Mutations in an antibody Fv modelled against an EfeO-type cupredoxin-like protein

A loop serine, ringed by acidic antibody side chains, marked the site on the target, the EfeO-type cupredoxin-like domain-containing protein of Methylocystis echinoides. All structures and binding outcomes described here were computed, not measured.

Target sequence: MCDPAAASTTVVIEKFAFSPAEISAPVGARILFLNRDQAPHAVVGENVNGEVFHSQEHIEEDGTYSVELTTPGEIEFHCGVHSAMKGRITVSK

Starting Fv: VH: QVQLQQSGAELVRPGTSVKMSCKAAGYTVEDLFLGWIKQRPGHGLEWIGDISLGSRRANYNEKFKVKATLTADTSSVTAYMQLSSLTSEDSAIYYCTREEPYDKYYWGQGTLVTVSA VL: DIVMTQSPSSLAMSVGQKVTLSCKSSQSLYSKFYKGNKLAWYQQKPGQSPKMLVYFASKRFSGVPDRFIGSGSGTDFTLTISSVQAEDLADYFCQQDKRGRLTFGAGTKLELK

The two are predicted to dock like this:
Amino acid sequence: MCDPAAASTTVVIEKFAFSPAEISAPVGARILFLNRDQAPHAVVGENVNGEVFHSQEHIEEDGTYSVELTTPGEIEFHCGVHSAMKGRITVSK
Amino acid sequence: QVQLQQSGAELVRPGTSVKMSCKAAGYTVEDLFLGWIKQRPGHGLEWIGDISLGSRRANYNEKFKVKATLTADTSSVTAYMQLSSLTSEDSAIYYCTREEPYDKYYWGQGTLVTVSA
Amino acid sequence: DIVMTQSPSSLAMSVGQKVTLSCKSSQSLYSKFYKGNKLAWYQQKPGQSPKMLVYFASKRFSGVPDRFIGSGSGTDFTLTISSVQAEDLADYFCQQDKRGRLTFGAGTKLELK
């Protein structure tokens, strides 16, 4: 039986990329970042008002970071270690 | 020391396209990100975009999303940028950059593009 | 986009003098994640590509002489050259990387008298 407490959207970090890189989700949804690379990664999210979330310094191999989306709008996120790794979350109300 | 080798200068006509290259020999491709910067006198430095050689995923500055196309050849460890529908405003030096962790950047020697009627 | 404003636009100095260059950003460059400011300084000598001098506002890049000193926080940053050398004739640019989308200042041209 599936666990209903699972995150609503999973973003896999693999080969120095976020998959998916574009996410649409409603307010209240959770995003789970899962690192499948051997290299450590991080996630930093910003909206027009500034930084809205950040992970631990290193999401190690097979490690995770989860965040709940609380404010409608656009969030741009990137890896805190490799800033060229980018993604976007559109948070709908 | 790692070297970024960019292709040579280009003299091209308005309305045409040009494709330039940046080779990063000696690196593994998985963690290799190559960026592109435009330098034009009087307009400073502008970030065009970047591309992962491992995933071949590109990110663009919206200003350049129509003008520039970024691609990569993983086997030759080479990134390419094509500029389309050239105008005199595209005359510039175009730099290739390599990102290292924590926002450190190395730069290639640049490719001069001259668009002349 | 985060706008970077540099001053002065140009400056003429004699060897041995202290130079202070200003860079201001339209938004704070402080990152809670990094516990630091995502601001870099570059030197570009005539006919050459830019070379990084400073990253994270104050950390000198490898091989950069001690006379190059980055400081500041938030929106206000400076690059100080404590004793200008003849070889420091160049343009100097600041750059932000707060969101991984780079923007640059217009530069300061350093000329020697």

Binder residues carry the prefix H: (heavy chain) or L: (light chain), and unprefixed residues belong to the target. Numbering is sequential along each chain. Each variant was made from the running best, initially the starting Fv.

L:Y34K replaced a CDR-L1 tyrosine that lay against G80 and hydrogen-bonded to its backbone. The predicted interaction with the target suffered. Lysine kept the bond but not the packing, and although L:R101 gained contact with K86, H:Y102 lost its hydrogen bonds to H58 and V81. A flat ring probably covered the exposed glycine backbone better than a flexible chain.

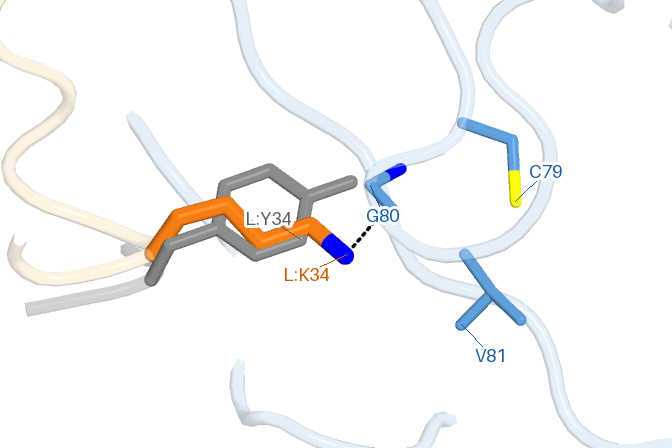
L:Y34K beside C79, G80 and V81, with the old side chain gray, the new one orange and target residues blue. In every panel, a dashed line is a polar contact in that particular model; the text goes by what most predictions agree on, which may be fewer bonds.

H:Y102A and L:R101H were made together. The CDR-H3 tyrosine had hydrogen-bonded to H58 and met V81 through packing and a backbone-to-backbone bond, while the CDR-L3 arginine only grazed E76 and K86. Introducing the pair lowered the predicted affinity. Neither new residue held a steady contact. The tyrosine had more to lose, but this variant could not separate the two effects.

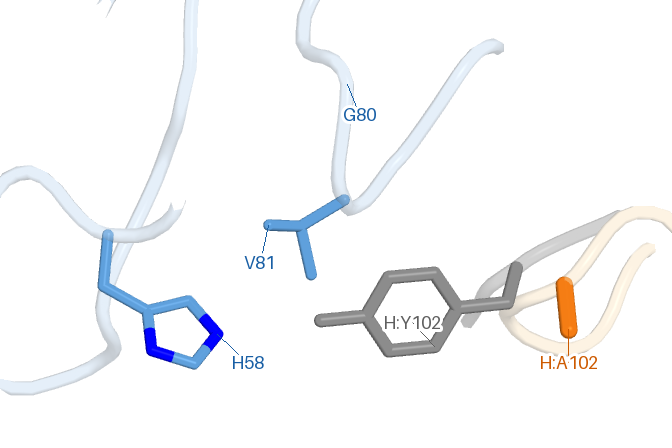
H:Y102A beside H58, G80 and V81.

H:Y102K changed only that tyrosine, the partner of H58 and V81. With it, the modelled binder appeared to bind less tightly. Lysine merely brushed V81, suggesting that length could not replace a ring that rested on the valine and held a hydroxyl toward the histidine.

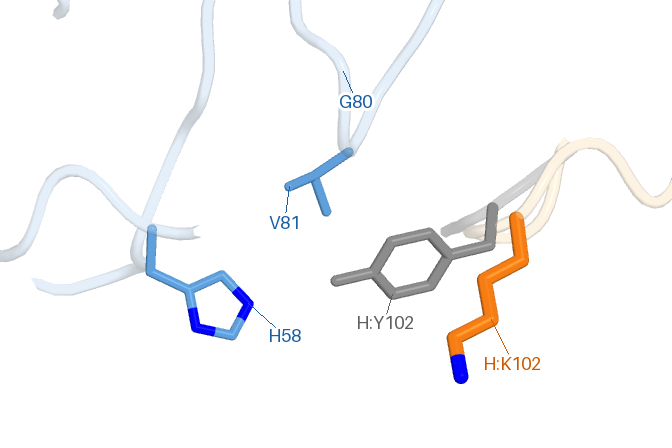
H:Y102K beside H58, G80 and V81.

L:F33T altered a CDR-L1 phenylalanine nestled among A42, V44, H54, E57 and G80. Relative to the running best, it made the computed interaction weaker. Threonine touched E57 and bonded to the S55 backbone but left the rest of the patch, and L:K32, L:Y34 and H:R57 lost hydrogen bonds. The small side chain was probably unable to fill this partly hydrophobic surface.

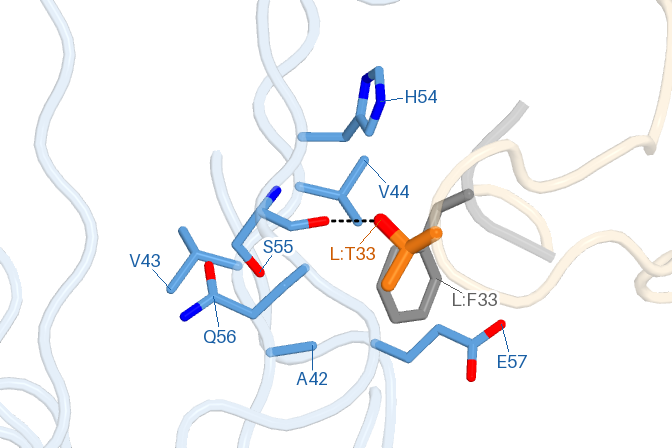
L:F33T among A42, V44, H54, S55 and E57.

H:R57F removed a CDR-H2 arginine that hydrogen-bonded to the F18 backbone. The predicted verdict was reduced binding. Phenylalanine rested against A21 instead, and L:S31 gained a bond to E51. A side chain with no polar group may have suited this edge of the site poorly.

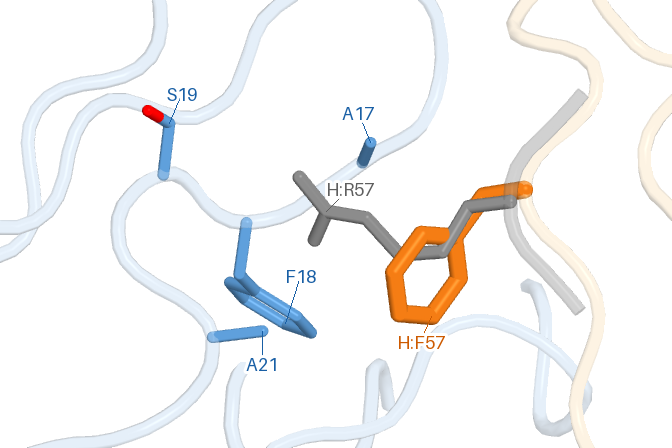
H:R57F beside A17, F18, S19 and A21.

L:R101K exchanged the arginine that skimmed E76 and K86 for another basic residue. The prediction flagged it as probably indistinguishable from the running best, which remained the starting Fv. Lysine formed a salt bridge with E76, but surface ion pairs often repay little more than the cost of shedding water, as may have happened here.

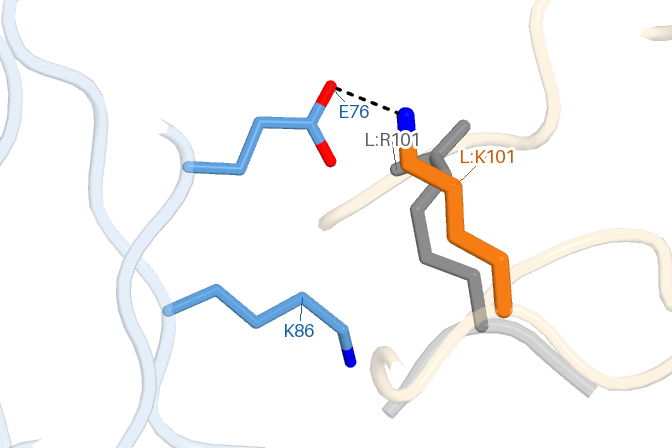
L:R101K beside E76 and K86.

L:F33Y added a hydroxyl to the ring lying among A42, V44, H54, E57 and G80. The modelled interaction benefited, and the mutation was carried forward. Tyrosine preserved that packing and hydrogen-bonded to the E57 backbone, while its own backbone and L:S31 bonded to E51. The gain plausibly came from adding polar anchoring without sacrificing aromatic bulk.

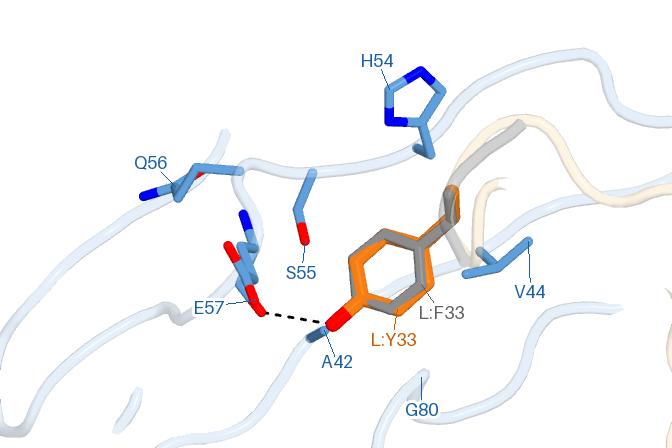
L:F33Y among A42, V44, H54, E57 and G80.

L:Y34H changed the neighbouring tyrosine, which covered G80 and bonded to its backbone. Introducing it raised the predicted affinity, and the variant became the running best. Histidine retained both the bond and the packing, consistent with a preference for a ring here. The contacts did not explain its advantage over tyrosine.

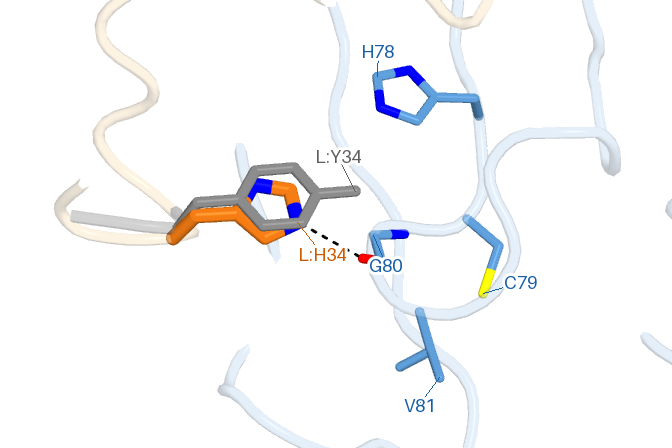
L:Y34H beside H78, C79, G80 and V81.

H:S52T added a methyl group to a CDR-H2 serine that had no steady target contact. With it, the modelled binder appeared to bind more tightly, and the mutation was kept. Threonine just reached K15 and F16, while H:F33 gained packing against H82 and L:R101 against K86. The branched side chain may have filled a small gap or steadied its loop.

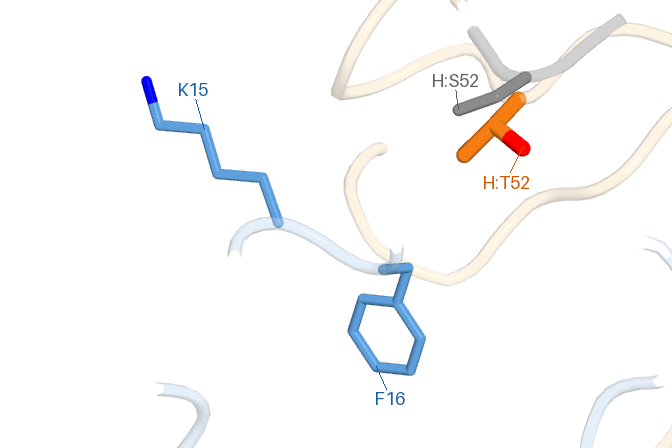
H:S52T beside K15 and F16.

H:G54A and L:D97N together changed a CDR-H2 glycine with no lasting contact and a CDR-L3 aspartate hydrogen-bonded to S83. Relative to the running best, the pair made the predicted interaction stronger, and both were carried forward. Alanine packed against K15, and asparagine kept the S83 bond without a charge. H:T52 settled against F16 as H:E30 left it. Closer packing or less crowding of negative charge near S83 could have helped, but neither mutation was tested alone.

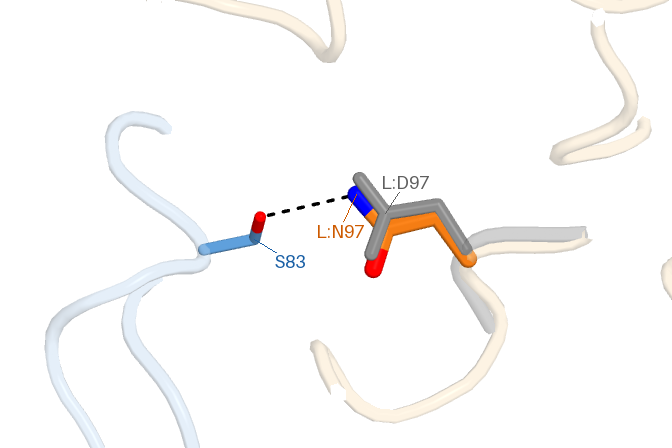
L:D97N beside S83.

H:R57Y replaced the CDR-H2 arginine, which by then lay against A17 and bonded to S19 as well as the F18 backbone. The computed verdict was essentially unchanged binding, and arginine stayed. Tyrosine leaned on A21, as phenylalanine had, so the arginine's bonds seemed dispensable in this background. The hydroxyl or the intervening mutations might account for the rings' different outcomes, which the contacts left unexplained.

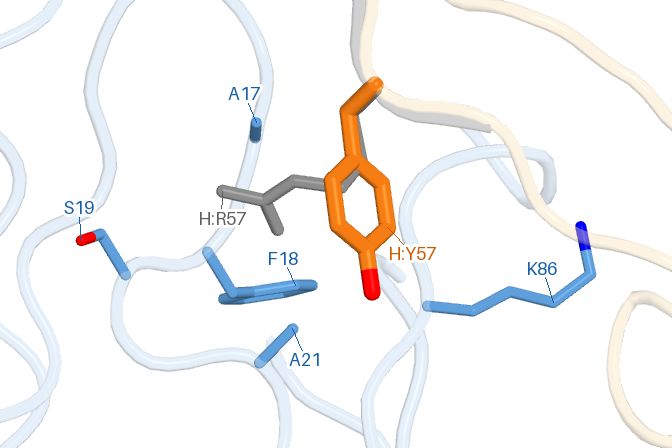
H:R57Y beside A17, F18, S19 and A21.

H:F33T shortened a CDR-H1 phenylalanine in contact with F16, H82, A84 and M85. It was flagged as probably no different from the running best in predicted binding, and was not kept. Threonine touched only A84, and the framework residue H:W47 lost contact with K86. The contacts gave no reason why so much packing could be spared.

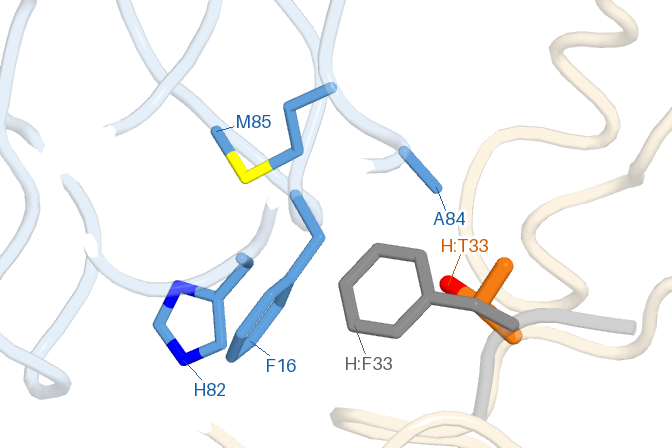
H:F33T among F16, H82, A84 and M85.

L:R99K altered a CDR-L3 arginine that lay against E46 and formed a salt bridge with it. The predicted interaction was largely unaffected, and arginine was retained. Lysine kept the packing without the salt bridge, suggesting that this ion pair contributed little.

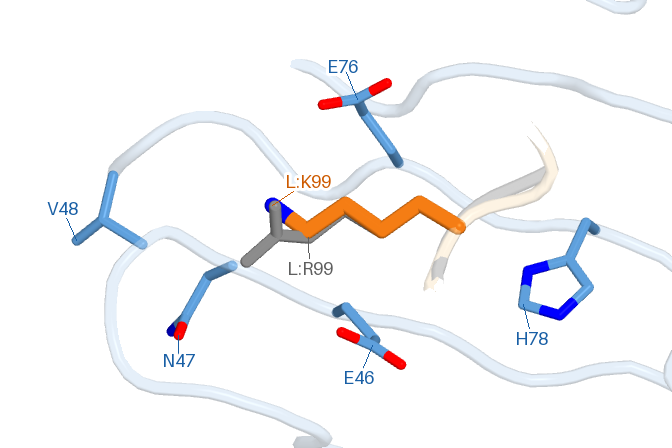
L:R99K near E46, N47, E76 and H78.

H:D50L was combined with L:Y33E. The CDR-H2 aspartate had touched A84 and formed a salt bridge with K86, and the tyrosine had covered the patch around A42 and V44 while bonding to E51 and E57. Introducing both sharply lowered the predicted affinity. The binder could no longer be placed reliably, so no new contacts could be assigned. Depriving K86 of its partner and putting a carboxylate on a hydrophobic patch near E57 were both plausible causes.

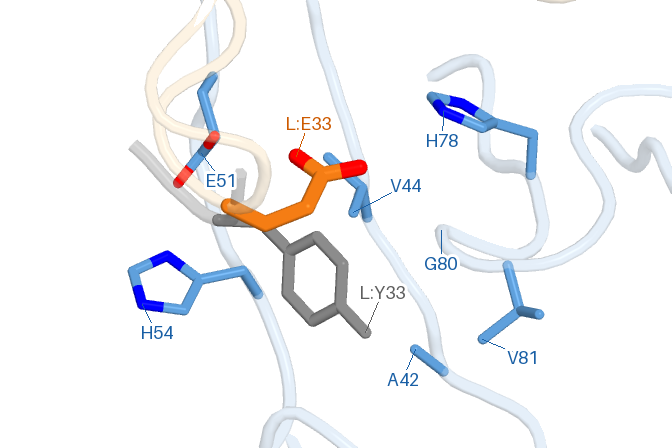
L:Y33E with A42, V44, E51, H54 and G80.

H:A54P replaced the alanine resting against K15. With proline, the modelled binder appeared to bind about as tightly, and alanine stayed. The K15 contact persisted, suggesting that either compact nonpolar residue could serve.

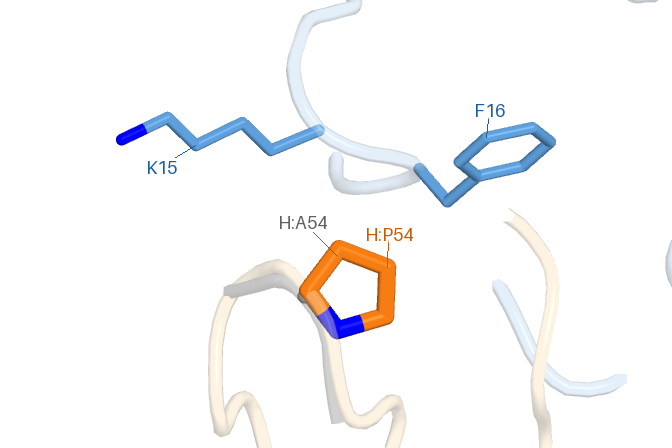
H:A54P beside K15 and F16.

H:E99K reversed the charge of a CDR-H3 glutamate that pressed against S83 and hydrogen-bonded to its side chain and to the backbones of S83 and A84. Relative to the running best, it made the predicted interaction far weaker. Lysine and H:D103 bonded to S83, but the backbone bonds vanished, along with packing by H:W47, H:D50 and H:R57. A carboxylate can accept hydrogen bonds from backbone amides and a lysine side chain cannot, which probably explained the loss.

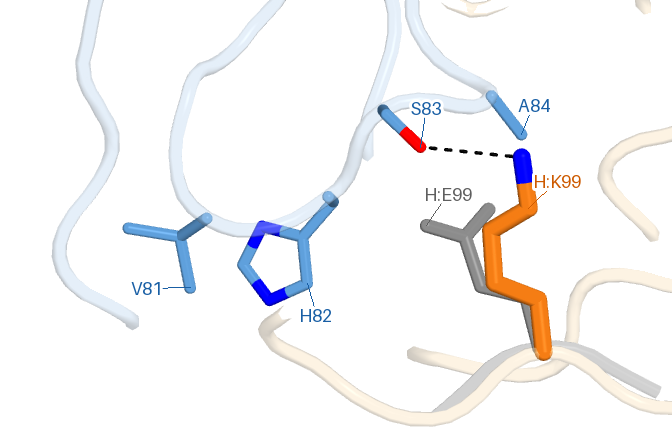
H:E99K beside V81, H82, S83 and A84.

H:Y105D and L:R99K changed a CDR-H3 tyrosine hydrogen-bonded to S83 and the arginine paired with E46. The predicted verdict was greatly reduced binding. The binder shifted on the target, neither new residue kept a steady contact, and H:E99 lost its bond to the S83 backbone. Because L:R99K alone had been tolerated, H:Y105D was the likelier cause, by itself or in combination, perhaps through lost bulk and added negative charge near H:E99.

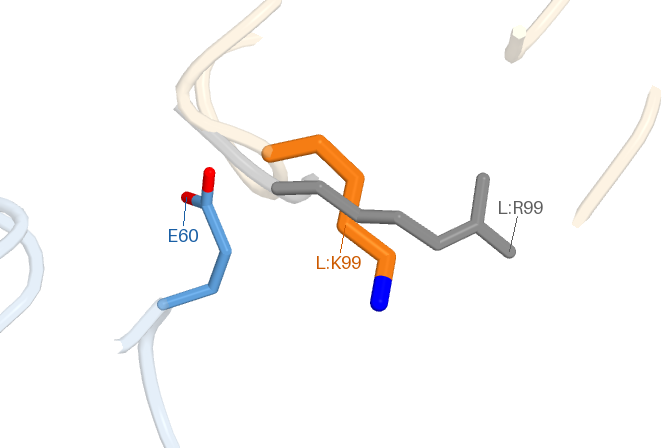
L:R99K with E60, the old binder laid onto the new pose.

The best design overall carried L:F33Y, L:Y34H, H:S52T, H:G54A and L:D97N. It was predicted to bind far better than the starting Fv, with a confidently modelled interface.

Final Fv: VH: QVQLQQSGAELVRPGTSVKMSCKAAGYTVEDLFLGWIKQRPGHGLEWIGDITLASRRANYNEKFKVKATLTADTSSVTAYMQLSSLTSEDSAIYYCTREEPYDKYYWGQGTLVTVSA VL: DIVMTQSPSSLAMSVGQKVTLSCKSSQSLYSKYHKGNKLAWYQQKPGQSPKMLVYFASKRFSGVPDRFIGSGSGTDFTLTISSVQAEDLADYFCQQNKRGRLTFGAGTKLELK

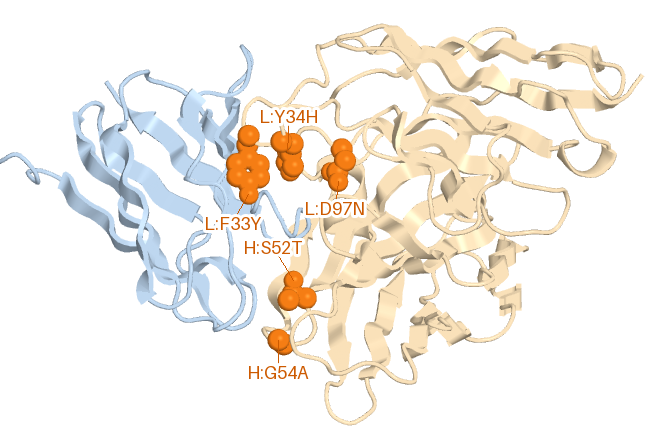
The final complex, with the target pale blue, the binder pale orange and side chains that differ from the start as orange spheres.

The predictions favored a binder that gripped the target loop from G80 to A84. This meant a carboxylate at H:99 for the S83 and A84 backbone, tyrosine at H:102 for V81 and H58, probably tyrosine at H:105 for S83, and a ring at L:34, preferably histidine, over G80. The patch around A42 and V44 called for an aromatic residue at L:33, with tyrosine the best tried. Near K15 and F16, threonine was favored at H:52, while alanine at H:54 was favored jointly with asparagine at L:97, beside S83.

The predictions tolerated lysine at L:99 or L:101, threonine at H:33, proline at H:54 and tyrosine at H:57. They disfavored phenylalanine at H:57 and loss of the rings at L:33, L:34 or H:102. Most strongly disfavored were lysine at H:99 and the paired mutations that put an acid in place of an interface tyrosine, one pair also removing the H:D50 salt bridge to K86.